# Substitutions in a helical minibinder against a YaeQ family protein

An exposed tyrosine, set on a β-strand among threonines, serines and glutamates, marked the site addressed on the target, a YaeQ family protein from Gammaproteobacteria. All structures and binding effects described here were predicted by computation, and none was measured.

Target sequence: MALKPTIYKMNINRSDLNNDVYDSLNLTVAQHPSETLERMMARVVALCLYSQEEFITFTKGLSNVEEPDIWAKSLADEFLLWIDMGEPSFERIKKASRLAKTVGIYTFNTKSDVWWQQAENDFRTLKNLSVYQFQFEQIQALAKLVKRTMELSITITGESTYIATELGECEVNHTVLQQSQ

Starting binder sequence: QQQQEEADRRDKEESAAALARLKADLERQLEKKGGTRKARRRARKAVAHFREFLEERRKRLREERKRQQ

Predicted starting complex, target first:
Amino acid sequence: MALKPTIYKMNINRSDLNNDVYDSLNLTVAQHPSETLERMMARVVALCLYSQEEFITFTKGLSNVEEPDIWAKSLADEFLLWIDMGEPSFERIKKASRLAKTVGIYTFNTKSDVWWQQAENDFRTLKNLSVYQFQFEQIQALAKLVKRTMELSITITGESTYIATELGECEVNHTVLQQSQ
Amino acid sequence: QQQQEEADRRDKEESAAALARLKADLERQLEKKGGTRKARRRARKAVAHFREFLEERRKRLREERKRQQ
Repeated sequence: MALKPTIYKMNINRSDLNNDVYDSLNLTVAQHPSETLERMMARVVALCLYSQEEFITFTKGLSNVEEPDIWAKSLADEFLLWIDMGEPSFERIKKASRLAKTVGIYTFNTKSDVWWQQAENDFRTLKNLSVYQFQFEQIQALAKLVKRTMELSITITGESTYIATELGECEVNHTVLQQSQ
Repeated sequence: QQQQEEADRRDKEESAAALARLKADLERQLEKKGGTRKARRRARKAVAHFREFLEERRKRLREERKRQQ
């Protein structure tokens, strides 16, 4: 019998001062059986950073290797945005760069520095790719605040995301390893 | 009872520190962008919203601790 995902409901009040967007998101987030809470929350934060993408959504992710973790498609079904979490291979991202207008990577774990050191020269050949890194200890702190149903206040300014939940608050910072041209 | 007061004080201090960091970052970003009057008003609203969320959570925690007595 196949393992089932764990379902989380997140009601987010977002204040994105970078894009001047103030809205609410009601997310149903499926955690794959092999997915850590850290990875799940990293992709929630990453999705929140794209406040100007009306059709941005989580995909099947770990359940389907042919899909990213997050995408945005036009009404004509064109890939506007393709986002992978973690440490994807160059060949996977090269394919994505041909399919989508913009590609992003959000790396967030203990092996991120080694991965980037080994891969950055290859990734720099891709002009529509941006690469970001979350601080893992901050993602770990965020993961400890997760409940099956929760309210979140998320405030985004600069490279900082301030998160308050029913169980506590934390700050998640991201750095830019590579910016699309 | 004394443990409850110390826990509440610690919660209050942590919330104040988080709010202070948010305020400092918002001011820094407004300086970088040449903060307009509209941008400053929105930053103040974001701070107020964050503060209200933290205050409501602290109230809930105090009530929860009382019920566990």

The 69-residue binder laid two helices across the target's strands, with helix 1 passing over that tyrosine, Tyr162. Each variant was made from, and compared with, the best design so far, termed the incumbent. All substitutions were in the binder.

Variant 1. Ala18Asn changed a helix 1 residue resting on target Glu169, and Arg60Thr a helix 2 residue hydrogen-bonded to the backbone of target Glu166. Predicted affinity was lower. Binder Asn18 and Ser15 both formed hydrogen bonds to target Glu169, but Thr60 had no stable partner. The new bonds may not have compensated for losing the arginine.

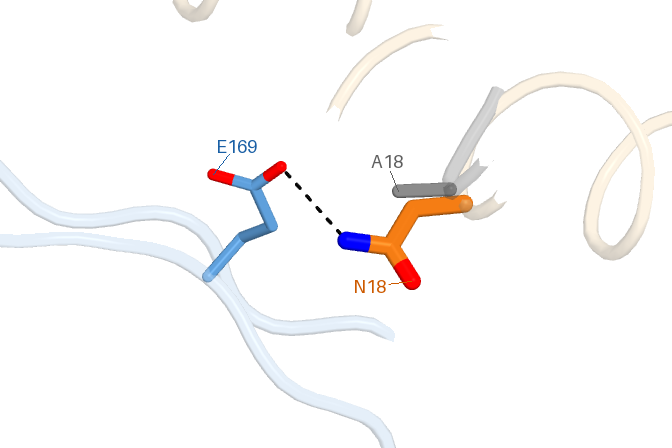
Ala18Asn beside target Glu169, with the old side chain in gray, the new one in orange and the target in blue. Dashes in these pictures mark polar contacts in a single prediction; the description keeps to bonds found in a majority of the models.

Variant 2. Phe53Trp enlarged a helix 2 ring lying against target Glu151, Leu152, Ser153, Ala164 and Thr165, while Arg60Val replaced the arginine bonded to target Glu166. Computed binding went down sharply. The binder could not be placed reliably, so no contacts were available to explain the loss or assign it to either substitution.

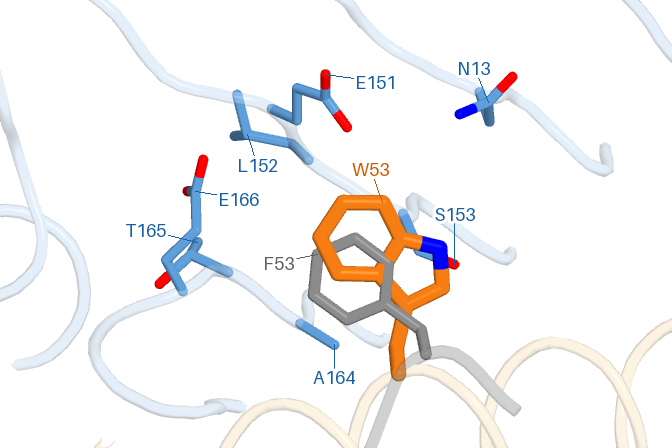
Phe53Trp with target Asn13, Glu151 to Ser153 and Ala164 to Glu166.

Variant 3. Gln1Asn at the amino terminus and Val47Ala in helix 2 altered residues with no persistent target contact. The predicted effect was positive, and both were carried forward. Neither new residue engaged the target, so the contacts did not explain the gain, although alanine generally suits a helix better than valine.

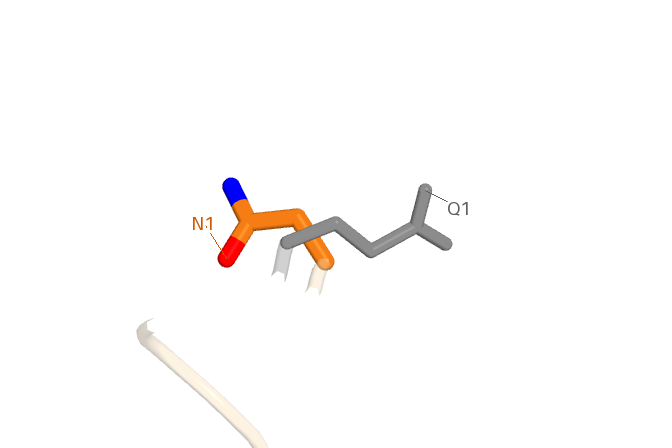
Gln1Asn, with no target residue near enough to be drawn.

Variant 4. Asp25Phe replaced a helix 1 carboxylate that hydrogen-bonded to target Ser160 and Tyr162 and lay near Glu171. Arg57Ile, in helix 2, replaced an arginine that formed a salt bridge with target Glu169 and bonded to the backbone of Thr165 and Gly168. Predicted affinity was higher, and this variant became the incumbent. In a shifted pose, Phe25 covered target Thr157, Ser160, Tyr162 and Glu171, and Ile57 met target Glu151. Binder Arg21 and Arg28 gained salt bridges to target Glu169 and Glu171, respectively, and binder Gln29 bonded to target Ser160. Exchanging charge repulsion for aromatic packing plausibly helped, but the two substitutions were not separated.

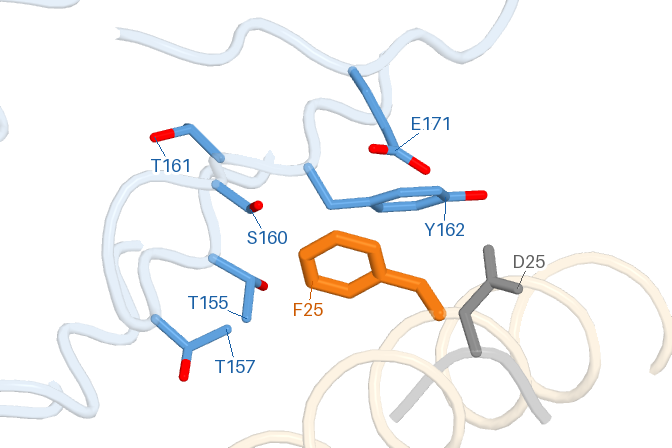
Asp25Phe near target Thr157, Ser160, Tyr162 and Glu171, with the old binder laid onto the new pose.

Variant 5. Phe25Val replaced the ring over target Tyr162, and Arg60Phe an arginine now paired with target Glu151 and Glu166. The combination was predicted to be strongly deleterious. Neither new side chain held a contact, and binder Gln29 lost its bond to target Ser160. Giving up packing on one helix and salt bridges on the other could account for the size of the drop.

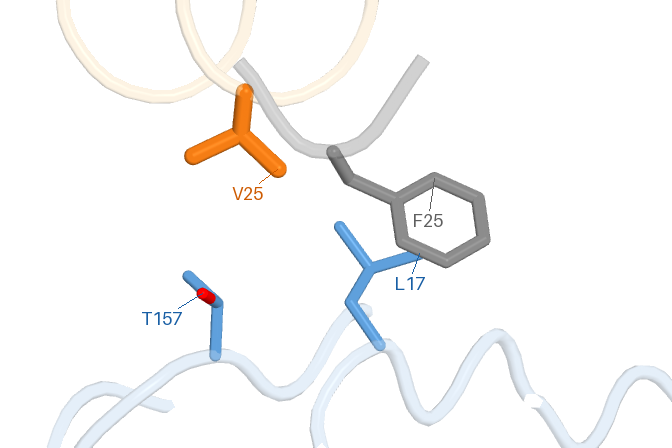
Phe25Val with target Leu17 and Thr157, the old binder superposed on the new pose.

Variant 6. Arg42Tyr and Ala46Ile changed two helix 2 residues touching target Leu17. The arginine also formed a salt bridge with target Asp20 and hydrogen bonds to the Leu17 and Asn18 backbone. Computed binding went down. Tyr42 only grazed target Asp20 and Tyr22, while Ile46 stayed against Leu17. The added bulk at either position may have fitted poorly beside this target loop.

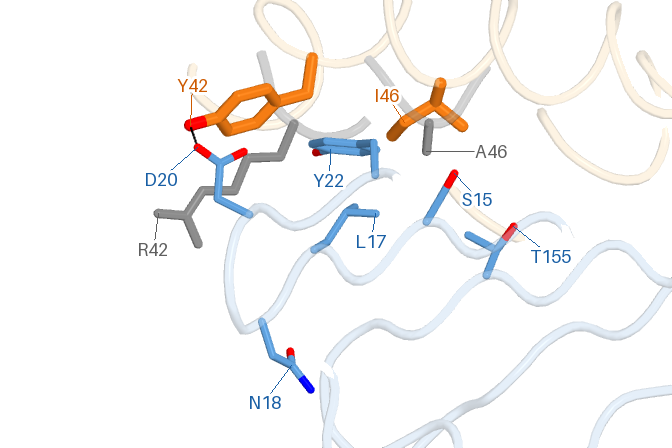
Arg42Tyr and Ala46Ile near target Leu17, Asn18, Asp20 and Tyr22.

Variant 7. Arg21Pro replaced the helix 1 partner of target Glu169, and Phe50Arg a helix 2 ring seated on target Ser153 and Ala164. The predicted effect was negative. Pro21 made only marginal contact, and Arg50 retained target Ser153 but not Ala164. Proline may have distorted the helix as well as removing a salt bridge, and a charge may have been unsuitable at position 50.

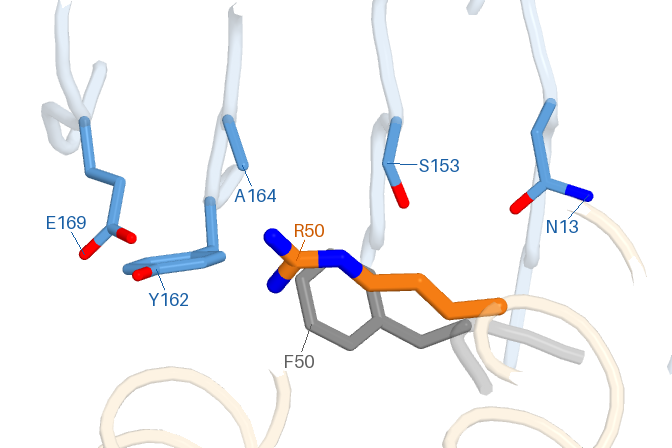
Phe50Arg among target Asn13, Ser153, Tyr162, Ala164 and Glu169.

Variant 8. Leu22Phe altered a helix 1 contact with target Thr155 and Tyr162, and Phe25Tyr added a hydroxyl to the ring beside target Ser160. The pair was predicted to be neutral and was not retained. Phe22 kept the leucine's partners, and Tyr25 preserved most of the ring's packing while bonding to Ser160. Binder Gln29 lost its own bond to that serine and binder Arg28 its salt bridge, suggesting an even trade.

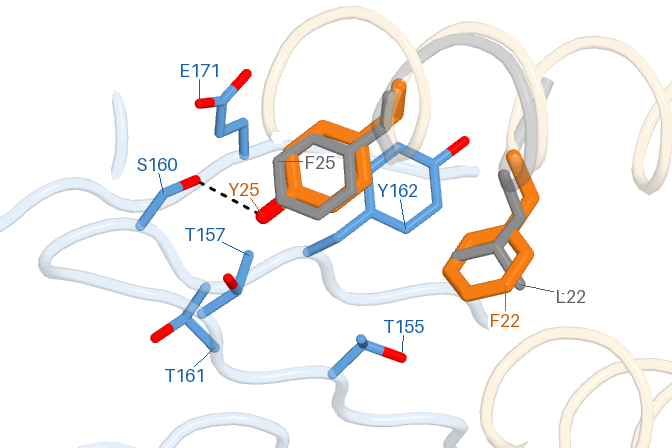
Phe25Tyr and Leu22Phe with target Thr155, Thr157, Ser160, Tyr162 and Glu171.

Variant 9. Arg42Lys changed the residue spanning target Leu17, Asn18 and Asp20, and Ile57Gln the one against target Glu151. Predicted affinity was essentially unchanged. Lys42 lacked the salt bridge but still lay against Leu17 and Asp20 and bonded to the Leu17 backbone, while Gln57 brushed target Thr165 and Glu166. Neither that bridge nor the isoleucine's packing appeared essential.

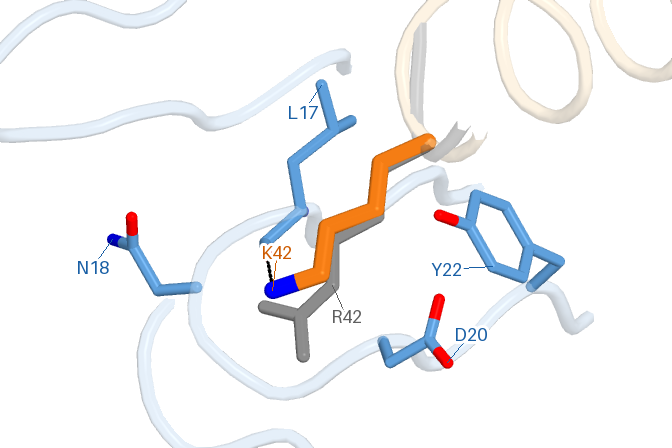
Arg42Lys beside target Leu17, Asn18, Asp20 and Tyr22.

Variant 10. In helix 1, Leu26Phe enlarged a residue that scarcely reached target Leu17 and Thr155, and Lys33Tyr replaced a hydrogen-bond donor to target Thr157. Computed binding stayed level. Phe26 settled against both Leu17 and Thr155, whereas Tyr33 found no lasting contact. Closer packing may have been offset by lost hydrogen bonds.

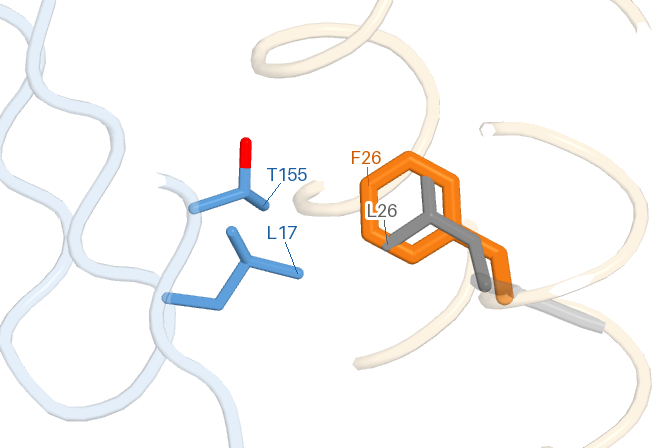
Leu26Phe with target Leu17 and Thr155.

Variant 11. Arg42Leu removed the charge facing target Asp20, and Ile57Val shortened the side chain on target Glu151. The predicted effect was negligible. Leu42 remained against target Leu17 and Asp20, and Val57 touched Glu151 and Glu166. Together with the lysine and tyrosine variants, this suggested that fit against the loop mattered more than charge at position 42.

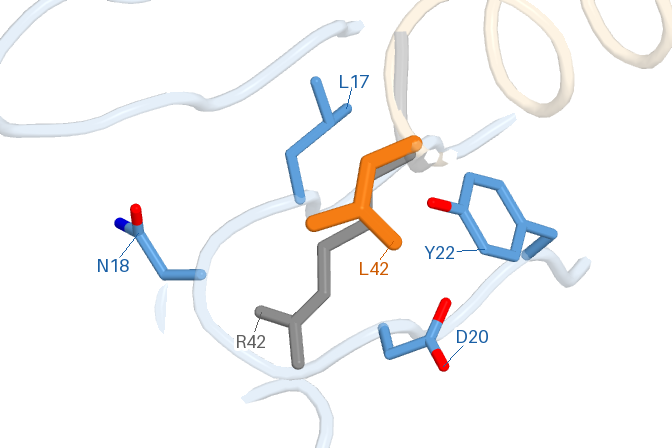
Arg42Leu near target Leu17, Asn18, Asp20 and Tyr22.

Variant 12. Gln29Met replaced a helix 1 amide contacting target Thr157 and Ser160, and Lys45His a helix 2 lysine that paired with target Asp20 and leaned on Tyr22. Predicted affinity remained about the same. Both new residues kept the packing but lost the polar interaction. Binder Arg41 formed a salt bridge with Asp20, possibly compensating.

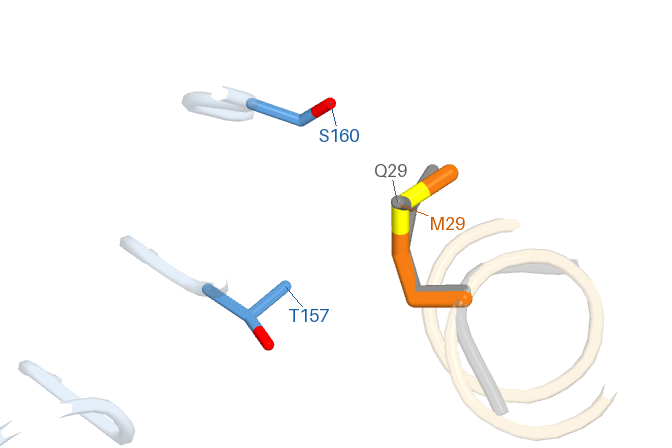
Gln29Met beside target Thr157 and Ser160.

Variant 13. Phe50His and Phe53His changed two rings that together covered target Asn13, Glu151 to Ser153 and Ala164. These substitutions were predicted to be neutral. His50 hydrogen-bonded to target Ser153, and His53 rested on Asn13 and Ser153. This largely polar patch seemed to accept smaller polar rings, with the hydrogen bond perhaps making up for reduced packing.

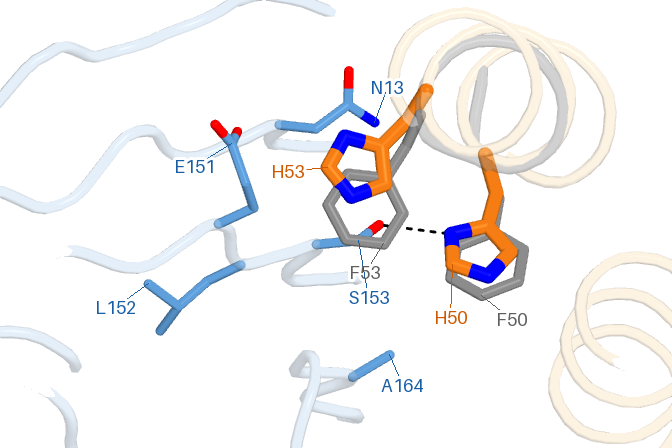
Phe53His and Phe50His with target Asn13, Glu151, Leu152, Ser153 and Ala164.

Variant 14. Phe25Ala removed the ring covering target Thr157, Ser160, Tyr162 and Glu171, and Ile57Asn replaced the residue on target Glu151. Computed binding went down. Ala25 reached only Tyr162, Asn57 hardly met Glu151, and binder Gln29 lost its bond to target Ser160. Since position 57 had tolerated glutamine and valine, the missing ring was the likelier cause.

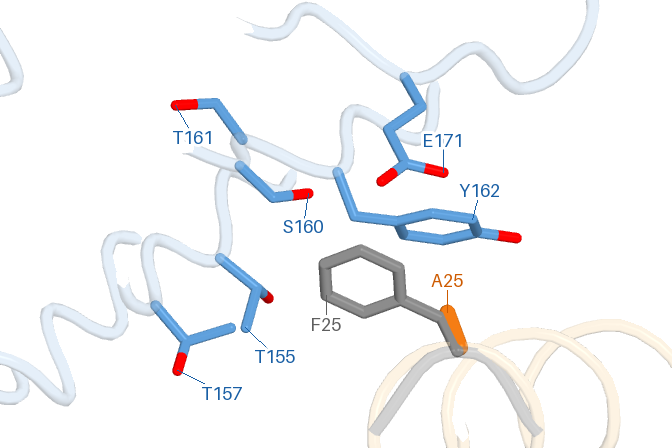
Phe25Ala near target Thr157, Ser160, Tyr162 and Glu171.

Variant 15. Lys33Arg exchanged the donor to target Thr157, and Leu61Arg a helix 2 residue without a regular target partner. Predicted affinity did not change appreciably. Arg33 skimmed target Thr157 and Gly158, and Arg61 skimmed Glu166. Both were probably too peripheral to contribute much.

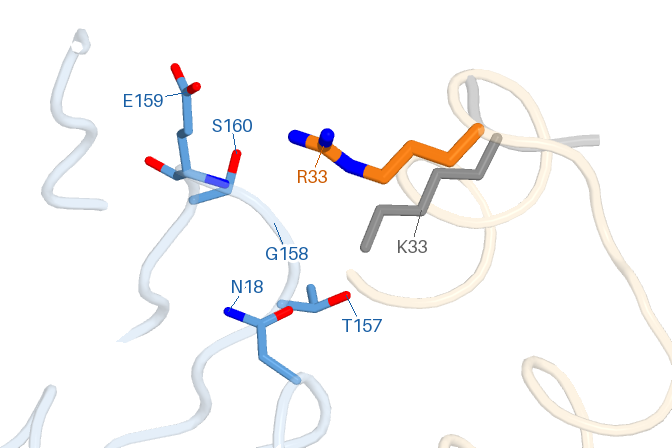
Lys33Arg with target Asn18 and Thr157 to Ser160.

Variant 16. Phe25Leu put an aliphatic side chain in place of the ring on target Tyr162 and its neighbors, and Lys45Leu replaced the lysine contacting target Asp20 and Tyr22. The pair was predicted to be deleterious. Leu25 kept only Tyr162, and Leu45 only Tyr22. The lysine's salt bridge had been dispensable in variant 12, albeit with possible compensation, so hydrophobicity alone was probably insufficient at position 25.

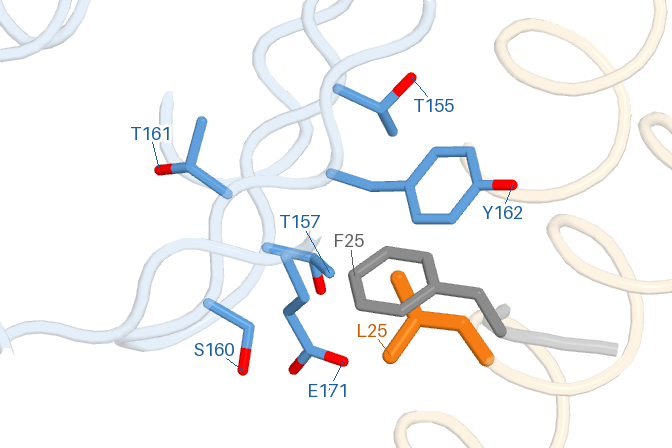
Phe25Leu among target Thr157, Ser160, Tyr162 and Glu171.

Variant 17. Phe25Ala, at the ring over target Tyr162, was combined with Arg42Lys, at the arginine paired with target Asp20. Predicted affinity was lower. Ala25 again touched only Tyr162, while Lys42 made the same contacts as in the neutral variant 9. That comparison pointed to loss of the ring as the main cause.

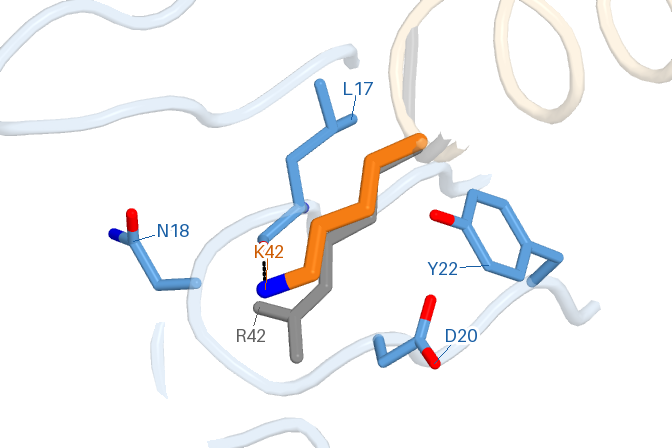
Arg42Lys with target Leu17, Asn18, Asp20 and Tyr22.

The best design overall was variant 4, carrying Gln1Asn, Asp25Phe, Val47Ala and Arg57Ile. Its predicted affinity was far higher than that of the starting binder, and its interface was modelled with confidence.

Final binder sequence: NQQQEEADRRDKEESAAALARLKAFLERQLEKKGGTRKARRRARKAAAHFREFLEEIRKRLREERKRQQ

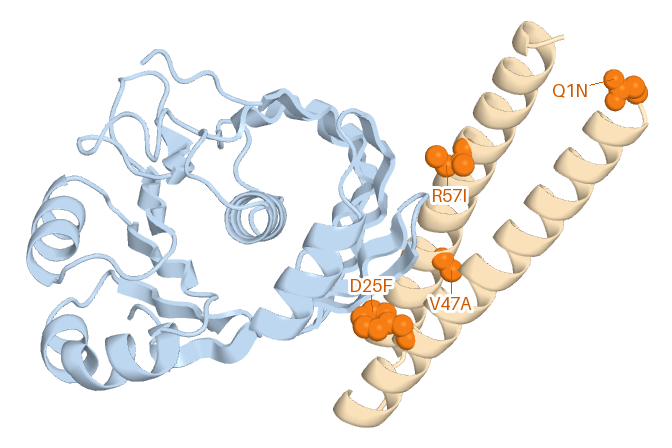
The final complex, with the target in pale blue, the binder in pale orange and side chains that differ from the start as orange spheres.

The predictions most consistently favored an aromatic ring, phenylalanine or tyrosine, at binder position 25, spanning target Thr157, Ser160, Tyr162 and Glu171. Beside it, binder position 22 accepted leucine or phenylalanine against target Thr155 and Tyr162. Binder arginines 21, 28 and 60 complemented the surrounding target glutamates, and every variant that replaced Arg21 or Arg60 had lower predicted affinity, though always alongside a second substitution.

On helix 2, the models accepted phenylalanine or histidine at positions 50 and 53 over target Ser153, and arginine, lysine or leucine at position 42 against target Leu17 and Asp20. Binder His49 made extensive contacts around target Asn13 but was never varied, while binder positions 29, 33 and 57 appeared permissive. Within the limits of paired substitutions, the predictions argued against acidic, small or aliphatic residues at position 25, proline at 21, arginine at 50, tryptophan at 53, and tyrosine at 42 together with isoleucine at 46.